# Mutating a nanobody against an AsnC/Lrp ligand-binding domain

An arginine sits in a loop of the target, between a helix rich in hydrophobic side chains and a β-strand whose backbone is available for pairing. The target is a transcription regulator AsnC/Lrp ligand binding domain-containing protein from Nitrosopumilus, and the binder is a nanobody.

Target sequence: MGVSYLLLTCAIHKNTEVANTIRKLSGVREAVPVHGAYDCIVKVEKSTPDDAIQFILSSIRPLDDIRNIITLHDAPPLIMKQNV

Starting nanobody: EVQLVESGGGTVQPGGSLRLSCEVSGTGFDINLLGWDRQAPGKQRELVATISSDGTINYADSVKGRFAISRDKDKNTVYLEMNNLKPEDTAVYYCDVVVYLLRTGGYLFSWGQGTQVTVSS

This is the structural model for those sequences.
Amino acid sequence: MGVSYLLLTCAIHKNTEVANTIRKLSGVREAVPVHGAYDCIVKVEKSTPDDAIQFILSSIRPLDDIRNIITLHDAPPLIMKQNV
Amino acid sequence: EVQLVESGGGTVQPGGSLRLSCEVSGTGFDINLLGWDRQAPGKQRELVATISSDGTINYADSVKGRFAISRDKDKNTVYLEMNNLKPEDTAVYYCDVVVYLLRTGGYLFSWGQGTQVTVSS
Repeated sequence: MGVSYLLLTCAIHKNTEVANTIRKLSGVREAVPVHGAYDCIVKVEKSTPDDAIQFILSSIRPLDDIRNIITLHDAPPLIMKQNV
Repeated sequence: EVQLVESGGGTVQPGGSLRLSCEVSGTGFDINLLGWDRQAPGKQRELVATISSDGTINYADSVKGRFAISRDKDKNTVYLEMNNLKPEDTAVYYCDVVVYLLRTGGYLFSWGQGTQVTVSS
């Protein structure tokens, strides 16, 4: 079972509200408002890109105050440093 | 970067027709899916129609038989033909895109600012 990471941009000053809303959705492990190039980081329990796309379209896209979503997916299980 | 420009909205009487257009511009990506969603006043956004890069089309039950999505590959333009419009179709219609980012390998979900469709008797 893999995870997908979502990087969101949000309407101005809405990152905390968006994170709070997303955190309540089934299948969301974390949703953290941040500052920088993105406004919110989301971790979802979806192992394939197709599953992540369908979850985003059905559950995240309908929410207010989100402007863009970018997915990041697990690297292949080859080498992983554990003491980060 | 991805830019989306919707057009074609307006006001029509019940039973009327409209054609929405959306031009997708930018570089560094492959289009995975194009589509339309809408948000009626006081309602949550809902997906209306999608067309995938392999040509697979899906519609919401509420618009099947009345709406038709199509794509012009040469211009990266998606259309929504809306026929037999009803007052409940009144909403802001958003063009949606899912692109595969060639440099980074992730998917980007983006949408435009929307175009108003009003169906009034």

All structures and binding changes here are computed, and none is confirmed by measurement. Numbering is sequential along each chain and follows no antibody scheme.

The arginine is target R61, which initially forms salt bridges with binder D37 and D96. The binder's CDR3 pairs with the target strand at I69 and T71 and rests against the helix at I53, I56 and L57. Each mutant is built on the incumbent, the best design so far, and compared with it.

## D96N + Y107W

Binder D96 forms a salt bridge with target R61, while Y107 lies against target P49, I53 and T71. With both mutations, the binder's predicted hold is about unchanged, so the starting design stays.

N96 only grazes R61, and W107 loses P49 but keeps the backbone hydrogen bonds to T71. The pose shifts, and new hydrogen bonds to target D64 and R67 may offset the losses.

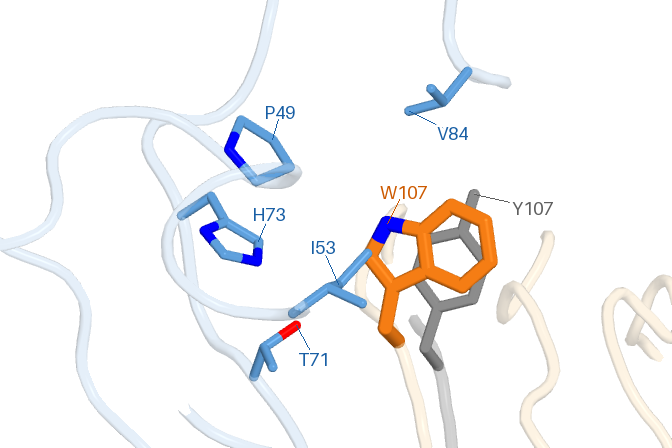
Y107W near target P49, I53 and T71, with the old side chain gray, the new one orange and target residues blue. Only one of the repeated predictions is pictured each time, with dashes for its possible hydrogen bonds; only those that persist from model to model count as bonds in the text.

## Y100R + L108Y + F109Q

Binder Y100 has no lasting contact, L108 touches target I70, and F109 nestles among target I53, I56, L57 and I69. Swapping in these mutations is predicted to leave a weaker binder, and they are dropped.

No reliable pose emerges. Polar glutamine may suit that hydrophobic patch poorly, though its effect is not isolated.

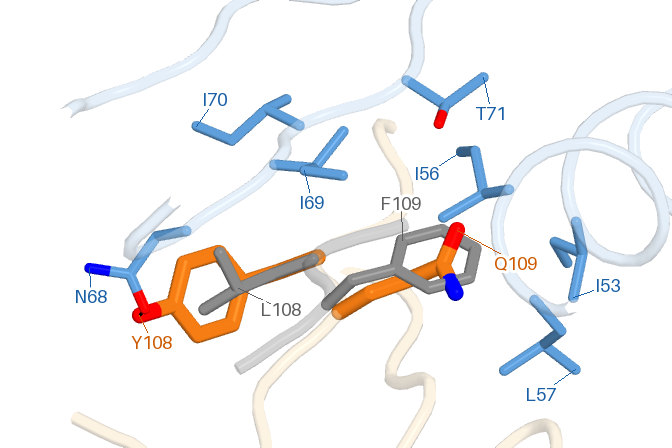
F109Q and L108Y beside target I53, L57, I69 and I70.

## N32Y

Binder N32, in CDR1, just brushes target I53. As a result of N32Y, predicted affinity increases, and this mutant becomes the incumbent.

Y32 lies against I53 and hydrogen bonds to target D50. Its longer ring and polar tip probably suit a helix surface that mixes hydrophobic and polar groups.

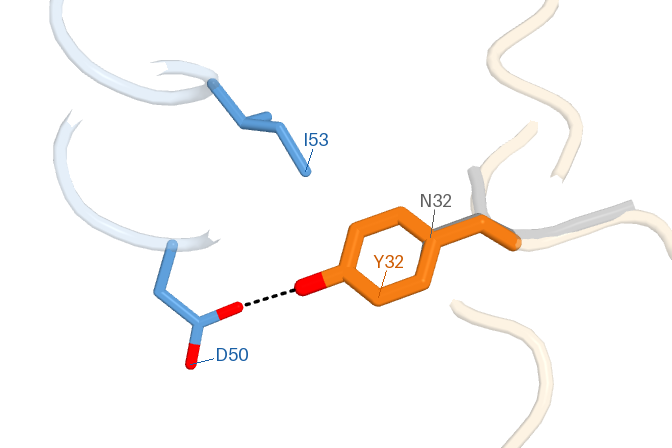
N32Y beside target D50 and I53.

## D96E + G106N + L108Y

Binder D96 pairs with target R61, G106 skims target T71, and L108 rests on target I70. With these mutations, the modelled hold tightens, and all three carry forward.

The longer E96 keeps the salt bridge and also lies along R61, while binder R45 no longer crowds that like charge. N106 hydrogen bonds to the T71 backbone and Y108 to target N68, and both touch I70. Any of these could contribute.

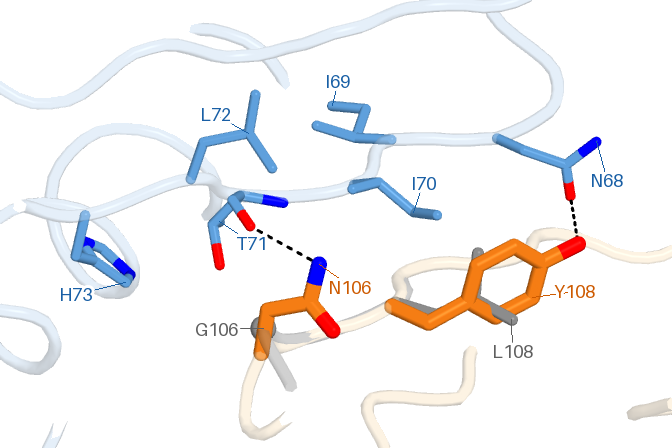
L108Y and G106N along target N68, I70 and T71.

## Y32K + N106H + Y107F

Binder Y32 contacts target D50 and I53, while N106 and Y107 both hydrogen bond to target T71. Swapping in this trio is expected to leave a much weaker binder, so the incumbent stays.

The complex has no dependable pose. Disturbing the helix and strand contacts together may be too much.

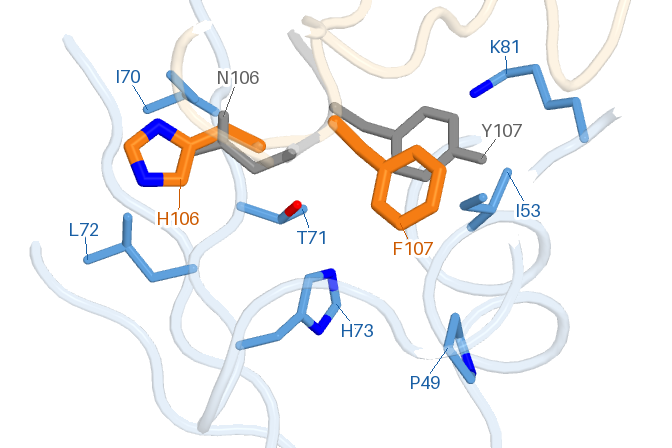
Y107F and N106H near target P49, I53, I70 and T71.

## Y32G + Y100T

Binder Y32 reaches target D50 and I53, whereas Y100 has no stable partner. As a result of the pair, computed affinity decreases sharply, and both are discarded.

Neither new residue holds a contact. Losing the ring at 32 is a plausible cause, and glycine may also make CDR1 more flexible.

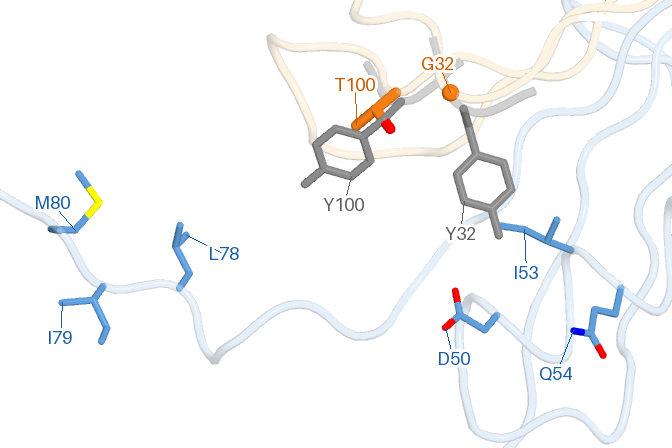
Y32G and Y100T, with target D50, I53 and Q54.

## Y32K + N106H + Y108F

Binder Y32, N106 and Y108 hydrogen bond to target D50, T71 and N68, respectively. With these mutations, the predicted hold loosens, and the incumbent remains.

K32 finds no partner, H106 touches target I70 and L72, and F108 still covers N68 and I70. The original hydrogen bonds are gone, suggesting that packing alone does not replace them.

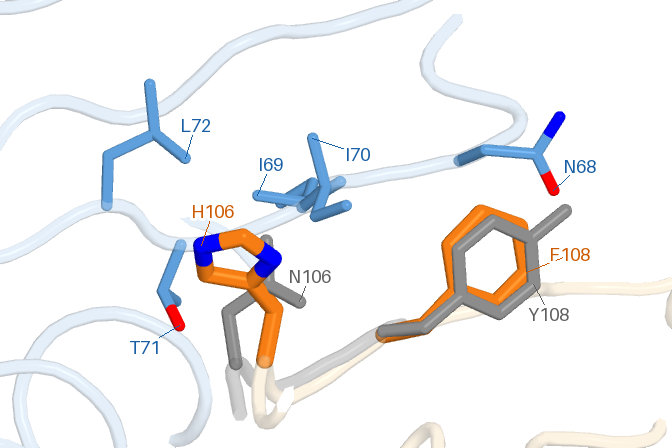
Y108F and N106H beside target N68, I70 and L72.

## Y32A + Y107V

Binder Y32 touches target D50 and I53, and Y107 spans target P49, I53 and T71. Swapping in the smaller residues is predicted to leave an about equally good binder, so the incumbent is kept.

A32 loses contact, while V107 retains I53 and the backbone bonds to T71. Those bonds may matter more than the ring at 107. The contacts do not explain why losing Y32 is tolerated here.

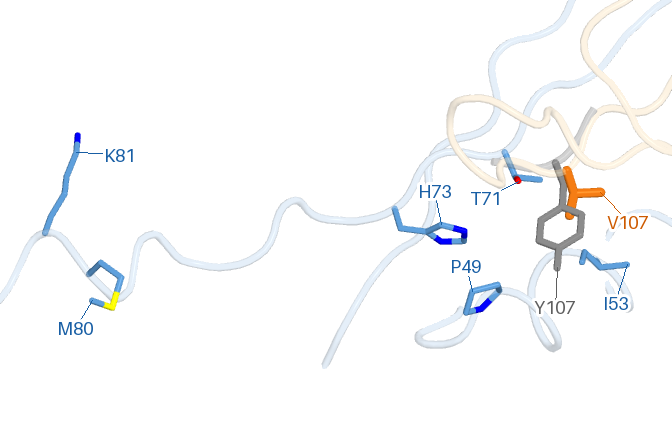
Y107V near target P49, I53 and T71.

## L33V + Y107H

Binder L33 now only grazes target L57, and Y107 covers target P49, I53 and T71. As a result of these mutations, predicted affinity falls steeply, and neither is kept.

V33 makes only glancing contacts. H107 loses P49, but so did tryptophan and valine. The cause may lie around target R61, where binder D37 and L47 lose their packing and R45 brings its positive charge close again.

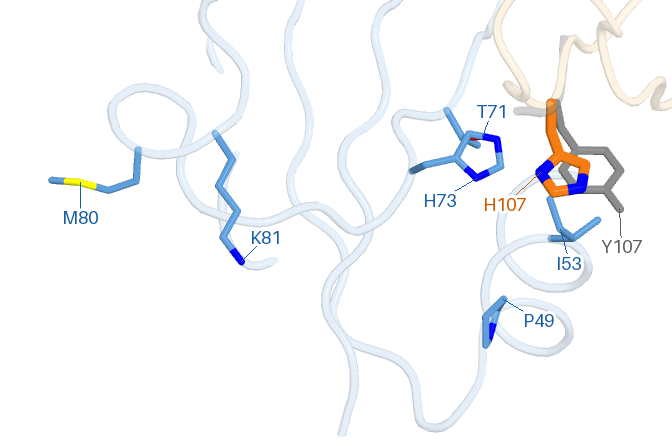
Y107H near target P49, I53 and T71.

## Y32N + E96D

Binder Y32 contacts target D50 and I53, and E96 both packs and pairs with target R61. With these reversions, the computed hold loosens greatly, so Y32 and E96 stay.

N32 hardly reaches I53. D96 keeps the salt bridge but loses the packing, as do binder D37 and L47. Side-chain reach may matter at both positions.

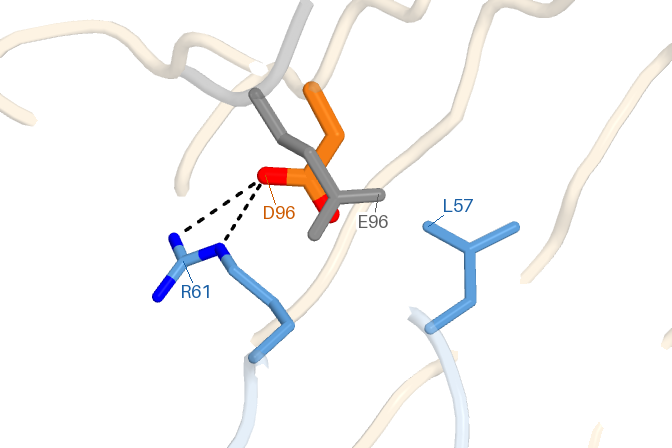
E96D beside target L57 and R61.

## Y100R + F109V

Binder Y100 lacks a regular partner, while F109 touches target I53, I56, L57 and I69. Swapping in this pair is predicted to leave a stronger binder, which becomes the incumbent.

R100 makes no lasting contact, and V109 keeps only the backbone bond to I69. Binder Y32 moves to hydrogen bond with target Q54, and binder V98 settles on I53. Valine favors strand geometry and may let the surfaces fit better, but neither mutation is isolated.

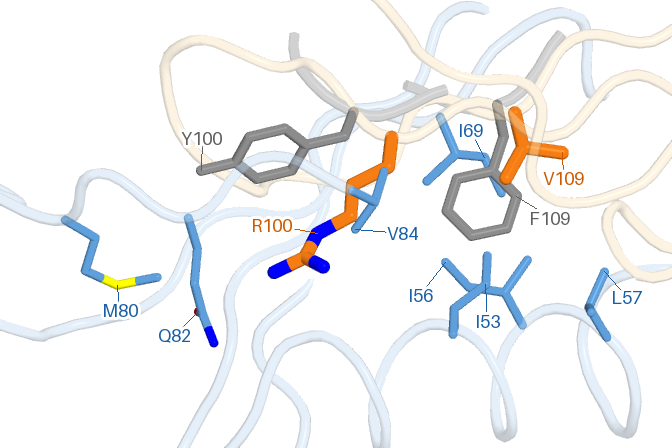
F109V and Y100R, with target I53, I56, L57 and I69.

## Y32T

Binder Y32 now hydrogen bonds to target Q54. As a result of Y32T, modelled affinity decreases, and tyrosine stays.

T32 has no stable contact. It offers a hydroxyl too, but is probably too short to deliver it to the helix.

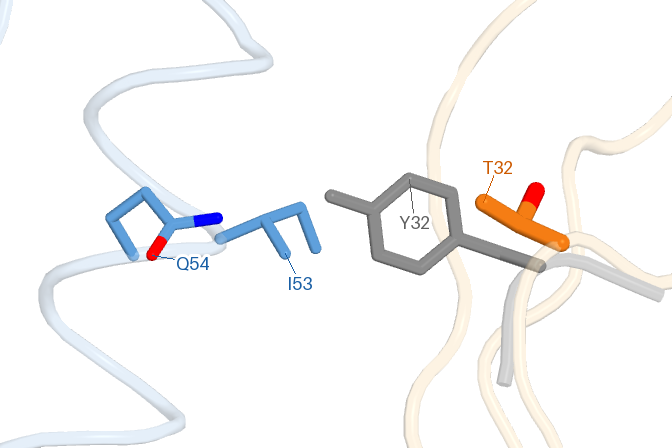
Y32T near target I53 and Q54.

## V109T

Binder V109 pairs through its backbone with target I69. With V109T, the predicted hold loosens, so valine is retained.

The backbone bond survives. Threonine has nearly valine's shape, so the likely cost is placing a hydroxyl among the target's isoleucines.

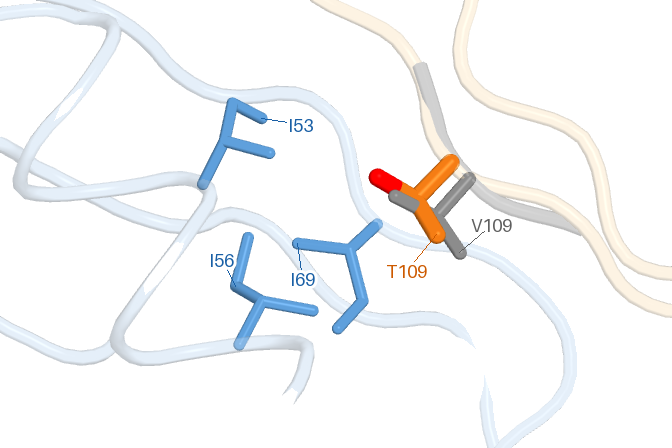
V109T among target I53, I56 and I69.

## R100K

Binder R100 has no persistent target contact. Swapping in R100K is expected to leave a similarly good binder, and the incumbent stands.

K100 also finds no partner and keeps the charge, which probably explains the indifference.

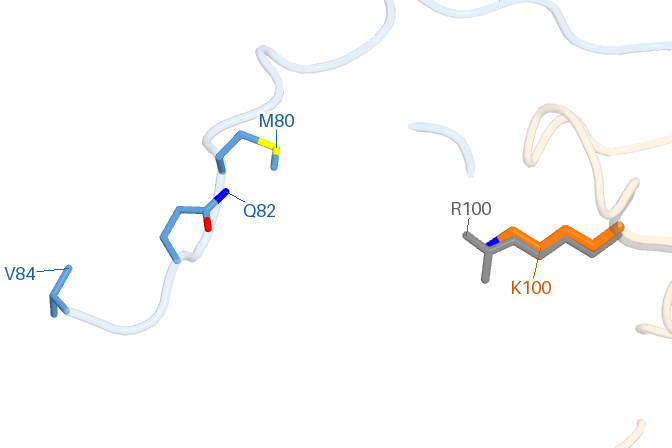
R100K, with target M80, Q82 and V84.

## Y108G + V109W

Binder Y108 contacts target N68 and I70, and V109 pairs with target I69. As a result of these mutations, predicted affinity drops heavily, and both are rejected.

G108 scarcely touches the strand. W109 reaches target I53, I56 and L57, but binder Y32 and V98 lose their helix contacts. Tryptophan's bulk may displace its neighbors, while glycine may loosen the strand.

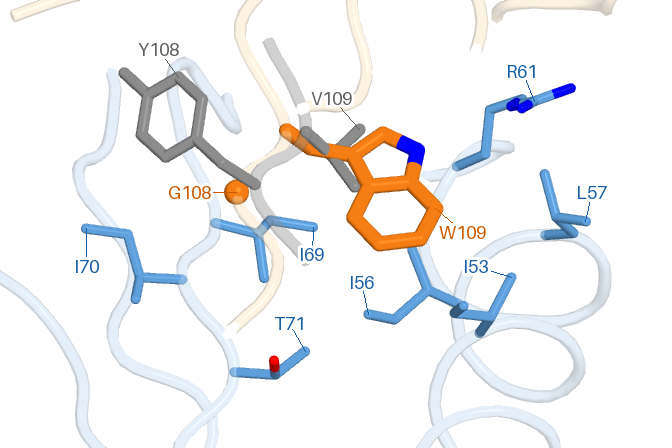
V109W and Y108G near target I53, L57, I69 and I70.

## S110P

Binder S110 hydrogen bonds to target N68. With S110P, the computed hold loosens severely, so serine stays.

P110 loses that bond, and the salt bridge between binder E96 and target R61 disappears too. Proline lacks a backbone NH and probably distorts the paired strand.

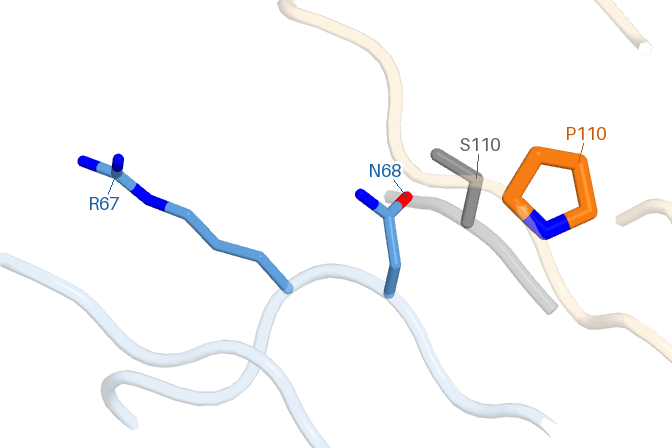
S110P beside target R67 and N68.

## E96K + R100S + L102R

Binder E96 pairs with target R61, while R100 and L102 have no lasting contacts. Swapping in these mutations is predicted to leave a far weaker binder, and the incumbent remains.

S100 and R102 find no partners, but K96 puts a positive charge next to R61. Trading attraction for repulsion is the likeliest cause.

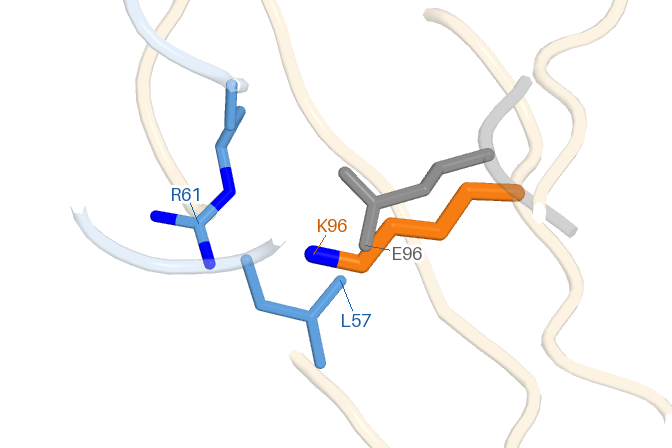
E96K beside target L57 and R61.

## The resulting design

The best design carries N32Y + D96E + Y100R + G106N + L108Y + F109V. It is predicted to bind far better than the start, with a confidently modelled interface.

Final nanobody: EVQLVESGGGTVQPGGSLRLSCEVSGTGFDIYLLGWDRQAPGKQRELVATISSDGTINYADSVKGRFAISRDKDKNTVYLEMNNLKPEDTAVYYCEVVVRLLRTGNYYVSWGQGTQVTVSS

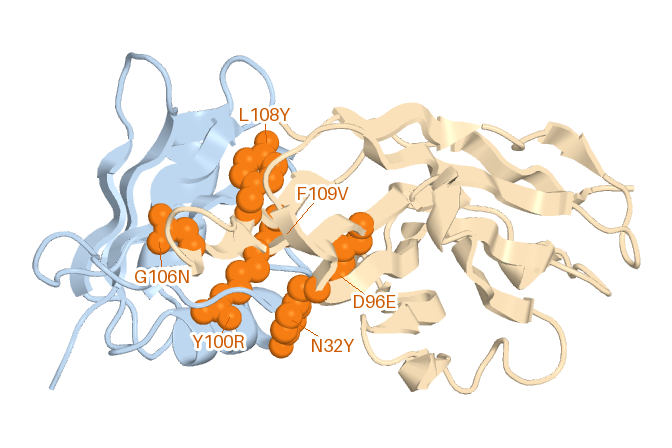
The final complex, with the target pale blue, the binder pale orange and side chains that differ from the start as orange spheres.

## What this target wants from a binder

The predictions favor a binder strand, at positions 107 to 111, that pairs with the backbone of target T71, I69 and R67. Along it, they favor hydrogen-bonding side chains: N106 toward target T71, and Y108 and S110 toward target N68. Position 109 does best small and hydrophobic, while 107 tolerates several shapes in some combinations.

Beside the strand, they favor glutamate at binder 96 against target R61, and tyrosine at 32 reaching target D50 or Q54. Binder 100 makes no lasting contact and accepts arginine or lysine.

They disfavor positive charge near target R61, polar groups at 109, and proline at 110. Glycine at 108 with tryptophan at 109 also fares poorly, although only the combination is tested.